# Reshaping an antibody interface against a bacterial glutathione S-transferase-like protein

The target was a bacterial glutathione S-transferase-like protein: MIKLYQFQTCPFCIKVRNKLDEMELDYETIEVPKDKAKRTKIKELSGQIKVPVIEDSDGTVVNDSRKIIEYLEEKYS

The starting binder was an antibody Fv: VH: QVQLQQSGPELVKPGVSVKISCKASGYTFTYYNMYWVKQRPGQGLEWIGWIYPYNGDTKYNEKFKGKATLTADTSSSTASMQLSSLTSEDSAVYFCARDDEGLLDYWGQGTSVTVSS VL: DIVLTQSPASLAVSLGQRATISCRASESVTLYGVTFLNWYQQKPGQPPKLLIYRASTLQSGIPARFSGSGSRTDFTLTINPVEADDVATYYCQQSLNYPYTFGSGTKLEIK

Computed backbone of the complex, before any changes:
């Protein structure tokens, strides 16, 4: 099951959520604090603090909405 | 209070390089991309590229690859753009702007570059 | 490249009247329900200032007399009523696809 680290109003997060829905993929949203100083989980996972970030069931981590969409298309098309 | 303070005007000869700086204050410099924009009279606004100071990632408009080099110094909260091999076509005002989730919400005052022979 | 064509190139409007500025994209700037079209105001000798983002959302601190509408390829900036402080050039901008691009600009004057 894919984990999507995001917040609801982020336009790049919306883009990724809508892509996941279009592909009918199961995913869990994990809310990331808007306060960038408190984003310790995605910093640990991805080495950076911007959203969105995905963590796939096999442990693959991808950040950047464009790279995420490319990853999803390549793996789950 | 967010501020982006750019370096002063440059008057330079063709063929040299110039480095424009953009010093950020009032926010955490590494949390946002820094966007660079060129404006010539009558030519409108052109995106040059962005840099992400957190990790140094860059993205360039292909038109400016080889012309512009973007860097960031996190210790001084300063983004810089080097323009190489200057020609009269490089005469313009150059802006830095903070990119928050695709929005350019704060802009520097602009740096005029004039290339004259 | 996504070309943003603004019309008119310049426009003179009486104080208190409505100004309407059009931006047309050569391909959709709406993807998966999100529109990546923003509007900026630039007064002479100043940097651009963000007015409206995602086609229709007003930036904090911008007067309610500014509004935006549209989706996919056709967008409108409306200023109603026009005030003297609105003398500026207005640019649309897309941030969906590289290279990011700006419209050609619309200069607003008071007649």
């Amino acid at each position: 099951m894919i984990k999507l680290y995001q917040f609801q109003t982020c336009p790049f997060c919306i883009k990724v959520r809508n892509k996941l829905d279009e592909m009918e993929l199961d995913y869990e949203t994990i809310e990331v604090p808007k306060d960038k100083a408190k984003r310790t989980k995605i910093k640990e996972l991805s080495g950076q603090i911007k959203v969105p970030v995905i963590e796939d069931s096999d442990g693959t981590v991808v950040n950047d909405s464009r790279k995420i969409i490319e990853y999803l298309e390549e793996k789950y098309s | 209070q967010v501020q982006l303070q750019q370096s002063g005007p440059e008057l330079v000869k063709p063929g040299v390089s110039v480095k424009i700086s953009c010093k950020a204050s009032g926010y955490t410099f590494t949390y946002y991309n820094m966007y660079w924009v060129k404006q010539r009279p009558g030519q409108g606004l052109e995106w040059i590229g962005w840099i992400y100071p957190y990790n140094g990632d860059t993205k360039y408009n292909e038109k400016f690859k080889g012309k512009a080099t973007l860097t960031a110094d996190t210790s001084s909260s300063t983004a810089s753009m080097q323009l190489s091999s200057l020609t009269s076509e490089d005469s313009a005002v150059y802006f830095c702007a903070r990119d928050d989730e695709g929005l350019l919400d704060y802009w520097g005052q602009g740096t005029s570059v004039t290339v004259s022979s | 490249d996504i070309v943003l064509t603004q019309s008119p190139a310049s426009l003179a409007v009486s104080l208190g009247q409505r100004a309407t500025i059009s931006c047309r994209a050569s391909e959709s700037v709406t993807l998966y329900g999100v529109t990546f079209l923003n509007w900026y105001q630039q007064k002479p000798g100043q940097p651009p200032k963000l007015l409206i983002y995602r086609a229709s959302t007003l930036q904090s601190g911008i007067p309610a007399r500014f509004s935006g509408s549209g989706s996919r390829t056709d967008f409108t900036l409306t200023i109603n009523p026009v005030e003297a402080d609105d003398v500026a050039t207005y640019y649309c901008q897309q941030s969906l696809n590289y290279p990011y691009t700006f419209g050609s600009g619309t200069k607003l004057e008071i007649k």

The binder's heavy domain (VH) faced the target's loop residues Lys36, Ala37 and Gly47 to Lys50. Its light domain (VL) met a helical surface running from Pro11 to Glu22, plus Arg66. Binder residues are labelled VH or VL and numbered sequentially along each chain, not by an antibody scheme. All structures and outcomes were computed at the modelled interface, not measured.

## 1. VH Tyr54Val

VH Tyr54, in CDR-H2, lay against the target's Gly47, Gln48 and Ile49. Compared with the starting design, this candidate likely lost on binding. Valine only grazed Gly47 and Gln48, and was probably too short to cover the loop.

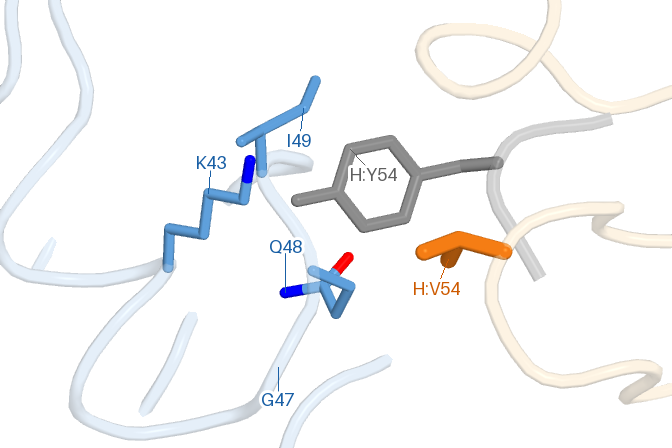
VH Tyr54Val beside target Gly47, Gln48 and Ile49, with the old side chain gray, the new one orange and target residues blue. In every panel, a dashed line is a polar contact in that particular model; some don't hold up in repeat predictions, and the text doesn't count them.

## 2. VH Asp99Glu and VL Leu96Asp

VH Asp99 had no stable contact, while the backbone of VL Leu96 hydrogen-bonded to Arg66. Predicted affinity improved after these swaps, and both were carried forward. The contacts at both positions were unchanged and did not explain the gain. Extra negative charge may have suited the basic surface, but neither swap was tested alone.

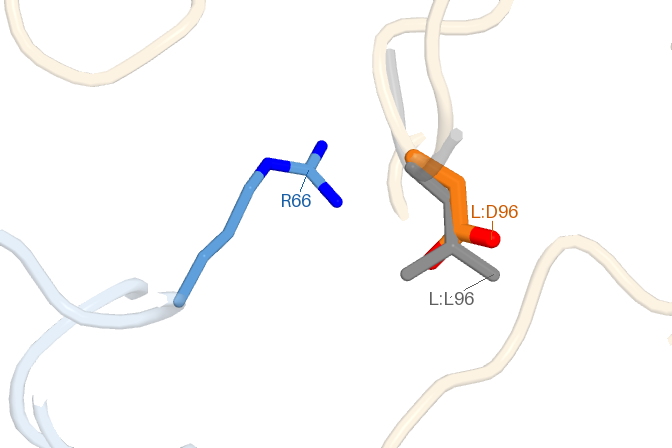
VL Leu96Asp beside target Arg66.

## 3. VL Asn97Ser

VL Asn97, in CDR-L3, only brushed Arg66. If this swap were made, binding would probably be about the same, and it was not kept. Serine was equally peripheral, so little seemed at stake.

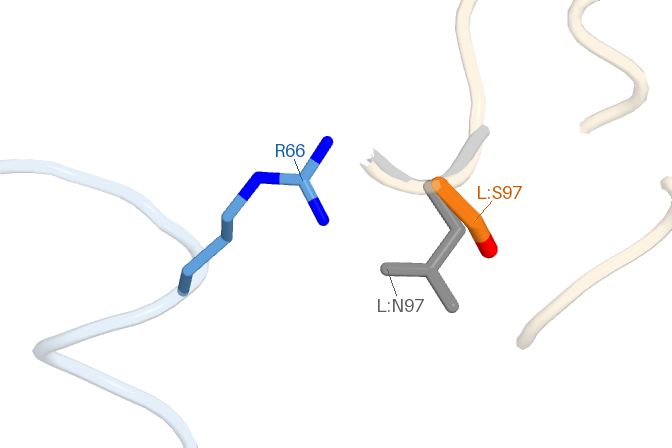
VL Asn97Ser beside target Arg66.

## 4. VL Leu31Asp

VL Leu31, in CDR-L1, rested against Lys15. For binding, the swap was predicted to be roughly neutral, so leucine stayed. Aspartate formed a salt bridge with Lys15, but the cost of stripping water from the charges may have cancelled the benefit.

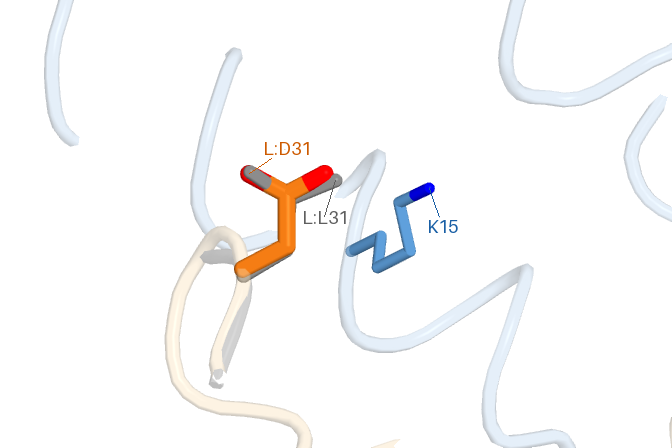
VL Leu31Asp beside target Lys15.

## 5. VL Leu31Thr

This candidate put threonine in place of the same leucine next to Lys15. Against the best design so far, it likely won on binding, and it was adopted. Threonine hydrogen-bonded to Lys15, and VL Asp96 gained a salt bridge to that lysine. A small, uncharged polar neighbour may have let Lys15 pair with Asp96.

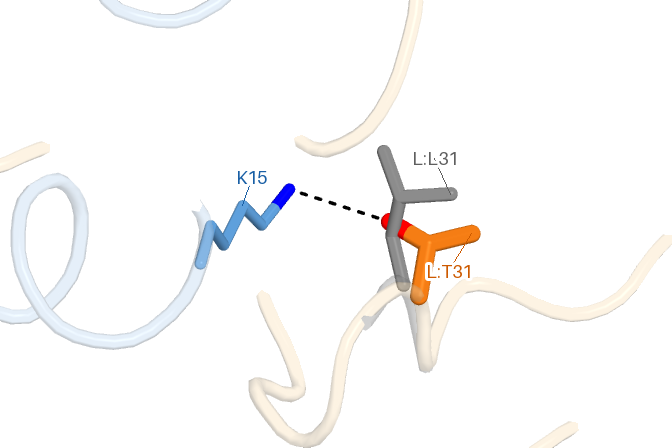
VL Leu31Thr beside target Lys15.

## 6. VL Tyr32Leu and VL Tyr100Glu

VL Tyr32 leaned on Lys15, Lys19 and Ile69, with a backbone hydrogen bond to Asn18, while VL Tyr100 skimmed Arg66. Modelled affinity rose, making this the best design so far. Leucine preserved those contacts and also packed against Asn18. Glutamate found no lasting partner, though it may have attracted the basic surface from a distance. This pairing could not separate their contributions.

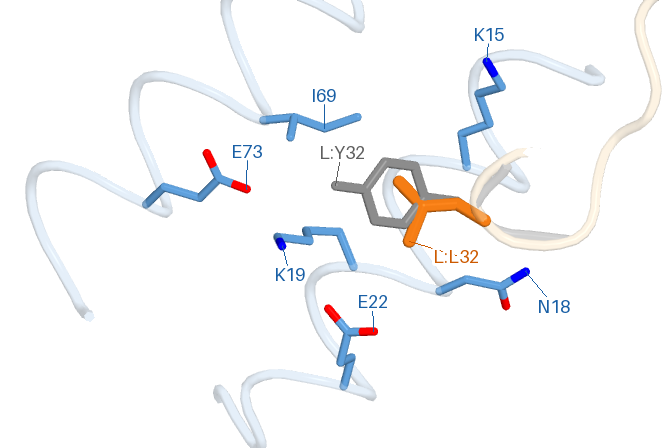
VL Tyr32Leu among target Lys15, Asn18, Lys19 and Ile69.

## 7. VH Gly102Val and VL Leu32Met

VH Gly102, in CDR-H3, hardly reached Phe12, and VL Leu32 nestled among Lys15, Asn18, Lys19 and Ile69. With these swaps, binding would probably be severely compromised, so both were dropped. Valine packed against Phe12, methionine traded Ile69 for Glu22, and VH Glu101 lost Pro11. Replacing the flexible glycine may have strained the loop, though methionine could also have been responsible.

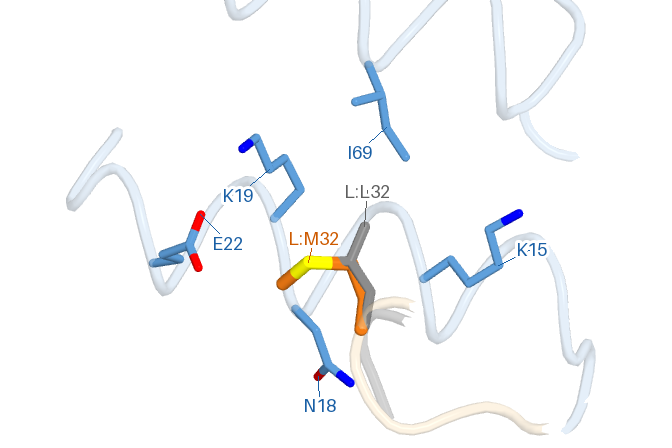
VL Leu32Met among target Lys15, Asn18, Lys19, Glu22 and Ile69.

## 8. VL Leu32Tyr

This swap restored tyrosine where VL Leu32 touched Lys15, Asn18, Lys19 and Ile69. Its predicted effect on binding was about neutral, and leucine remained. Tyrosine gave up the packing on Asn18 but retained the backbone hydrogen bond. The tie suggested that the gain in candidate 6 owed more to VL Tyr100Glu.

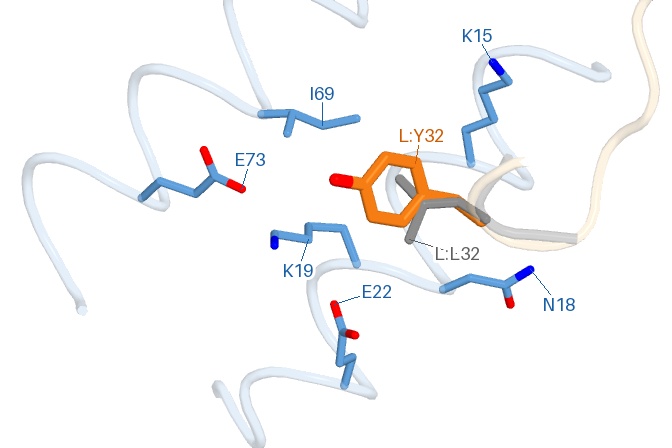
VL Leu32Tyr among target Lys15, Asn18, Lys19 and Ile69.

## 9. VH Tyr31Asp and VL Val34Phe

VH Tyr31, in CDR-H1, covered Lys36 and Ile49, while VL Val34 sat against Pro11, Ile14 and Lys15. Against the best design so far, the pair likely lost heavily on binding and was discarded. The complex could not be modelled reliably. Either lost aromatic packing or crowding by phenylalanine was a plausible cause.

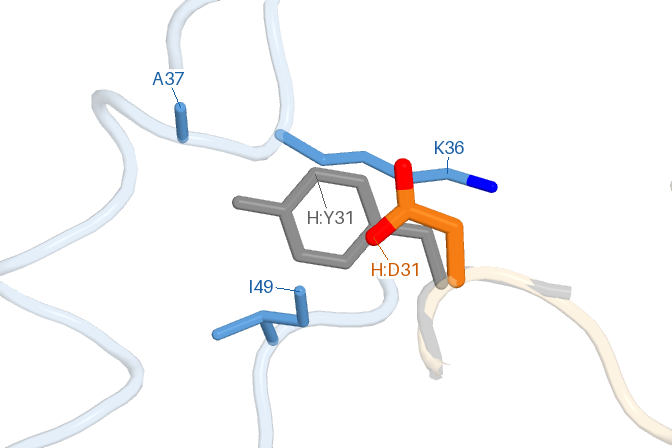
VH Tyr31Asp beside target Lys36, Ala37 and Ile49.

## 10. VH Tyr31Trp and VL Tyr98Ser

VH Tyr31 contacted Lys36 and Ile49, and VL Tyr98 lay against Arg66. Predicted affinity was reduced, and neither swap was kept. Tryptophan held the old contacts and added Ala37, whereas serine let go of Arg66. Aromatic rings pair well with arginine, so losing that ring may have mattered, though it was not tested alone.

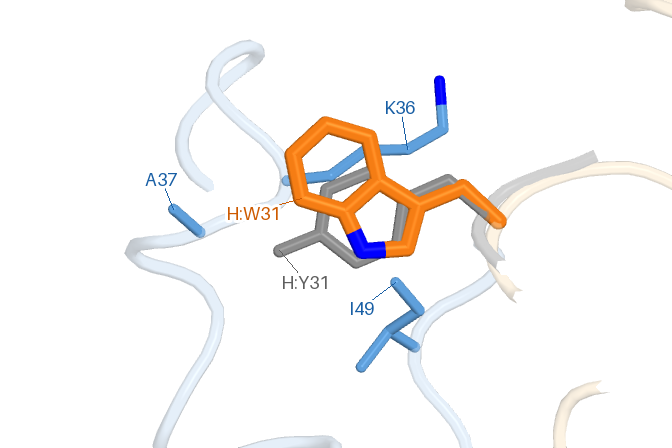
VH Tyr31Trp beside target Lys36, Ala37 and Ile49.

## 11. VL Leu32Phe and VL Phe36Arg

VL Leu32 sat between the Lys15 helix and Ile69, and VL Phe36 covered Pro11 and Phe12. Were these swaps made, binding would probably be badly impaired, and both were rejected. No dependable binding arrangement emerged. Since position 32 had tolerated tyrosine, the likelier culprit was arginine, which brought positive charge to a hydrophobic patch on a basic surface.

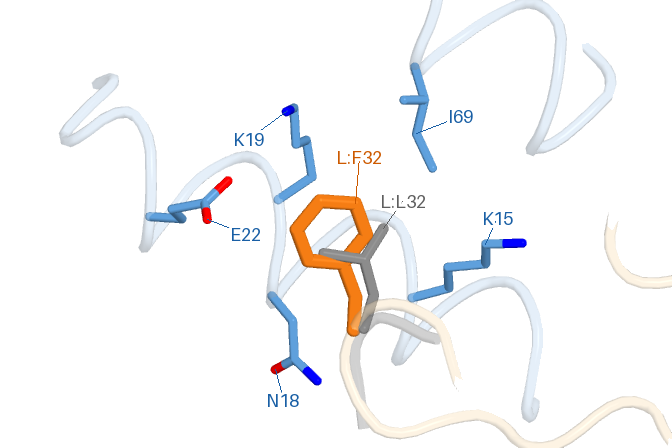
VL Leu32Phe among target Lys15, Asn18, Lys19 and Ile69.

## 12. VH Tyr31Ile and VL Leu32Trp

VH Tyr31 rested on Lys36 and Ile49, and VL Leu32 spanned Lys15, Asn18, Lys19 and Ile69. For binding, the combination was predicted to be strongly detrimental, and it was set aside. Isoleucine kept tyrosine's partners, but tryptophan stopped packing on Asn18 and Ile69. Its larger ring may have fitted poorly, although isoleucine could not be cleared.

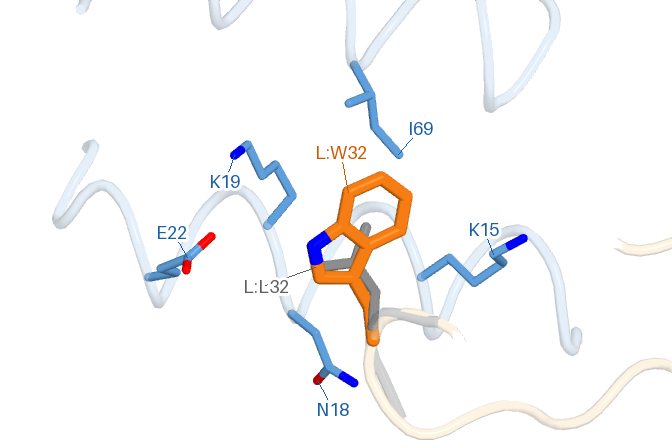
VL Leu32Trp among target Lys15, Asn18, Lys19 and Ile69.

## 13. VH Tyr54Trp

In the best design so far, VH Tyr54 lay over Gln48 and Ile49. This candidate likely tied on binding, so tyrosine stayed. Tryptophan retained that packing, reached Lys43 and hydrogen-bonded to the Gly47 backbone. Considered alongside valine, it suggested that a broad ring mattered but further size added little.

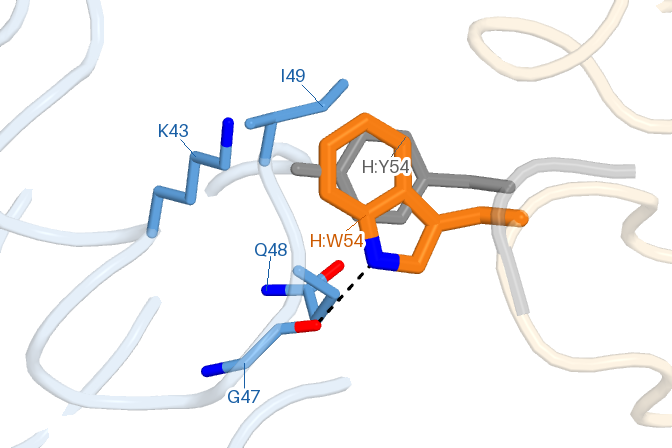
VH Tyr54Trp beside target Lys43, Gly47, Gln48 and Ile49.

## 14. VL Gly33Asp

VL Gly33, in CDR-L1, made only glancing contact with Asn18. Computed affinity fell after the swap, and glycine was retained. Aspartate touched Asn18 just as lightly, so the contacts offered no explanation. The loop may have needed glycine's backbone freedom.

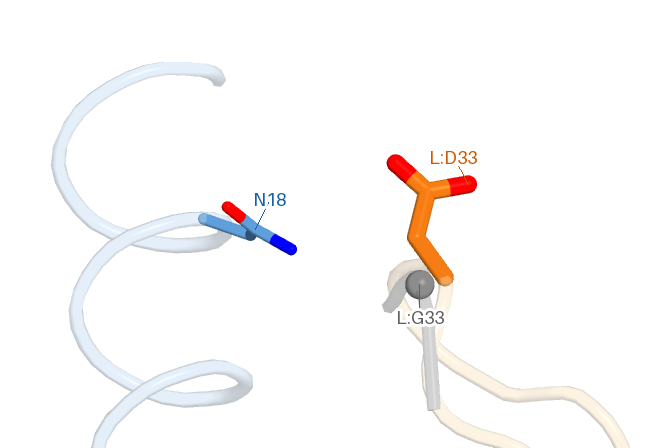
VL Gly33Asp beside target Asn18.

## 15. VH Tyr52Glu

VH Tyr52, in CDR-H2, packed against Lys50. With glutamate there, binding would probably be compromised, and the swap was not adopted. It formed no salt bridge, merely brushing Gln48 and Lys50, while VH Tyr54 shifted from Ile49 to Gly47. The ring apparently suited the lysine better than an opposite charge did.

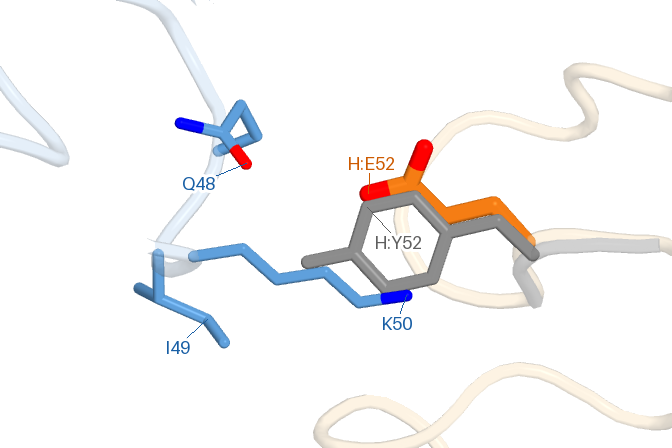
VH Tyr52Glu beside target Gln48, Ile49 and Lys50.

## What the predictions favor

The best design overall was candidate 6, carrying VH Asp99Glu and VL Leu31Thr, Tyr32Leu, Leu96Asp and Tyr100Glu: VH: QVQLQQSGPELVKPGVSVKISCKASGYTFTYYNMYWVKQRPGQGLEWIGWIYPYNGDTKYNEKFKGKATLTADTSSSTASMQLSSLTSEDSAVYFCAREDEGLLDYWGQGTSVTVSS VL: DIVLTQSPASLAVSLGQRATISCRASESVTTLGVTFLNWYQQKPGQPPKLLIYRASTLQSGIPARFSGSGSRTDFTLTINPVEADDVATYYCQQSDNYPETFGSGTKLEIK

Its interface was confidently modelled, and its predicted binding was far better than at the start.

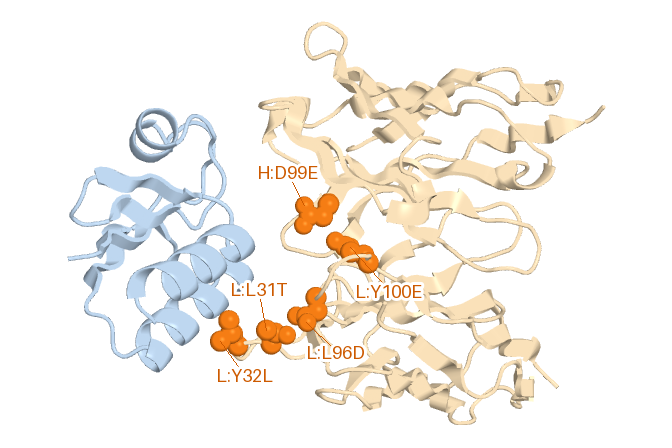
The final complex, with the target pale blue, the binder pale orange and side chains that differ from the start as orange spheres.

Around the target's Lys15 and Arg66, the predictions favored small, polar VL Thr31, acidic VL Asp96 bridging to Lys15, and probably VL Glu100 acting at a distance. VL position 32 accepted leucine or tyrosine, each reaching Ile69 and bonding to Asn18 through its backbone. Hydrophobic VL Val34 and Phe36 covered the patch around Pro11, and aromatic VL Tyr98 lay against Arg66.

On the target's loops, the predictions favored aromatic rings at VH 52 and 54, with VH Tyr31 over Lys36 and Ile49 and VH Asn33 hydrogen-bonding to Lys50.

They argued against trading those CDR-H2 rings for small or acidic side chains, and against replacing VL Gly33 with aspartate. Paired swaps also cast doubt on extra bulk at VH 102 or VL 34, tryptophan at VL 32 and positive charge at VL 36. On this basic surface, added acid appeared useful only where existing packing and loop shape survived.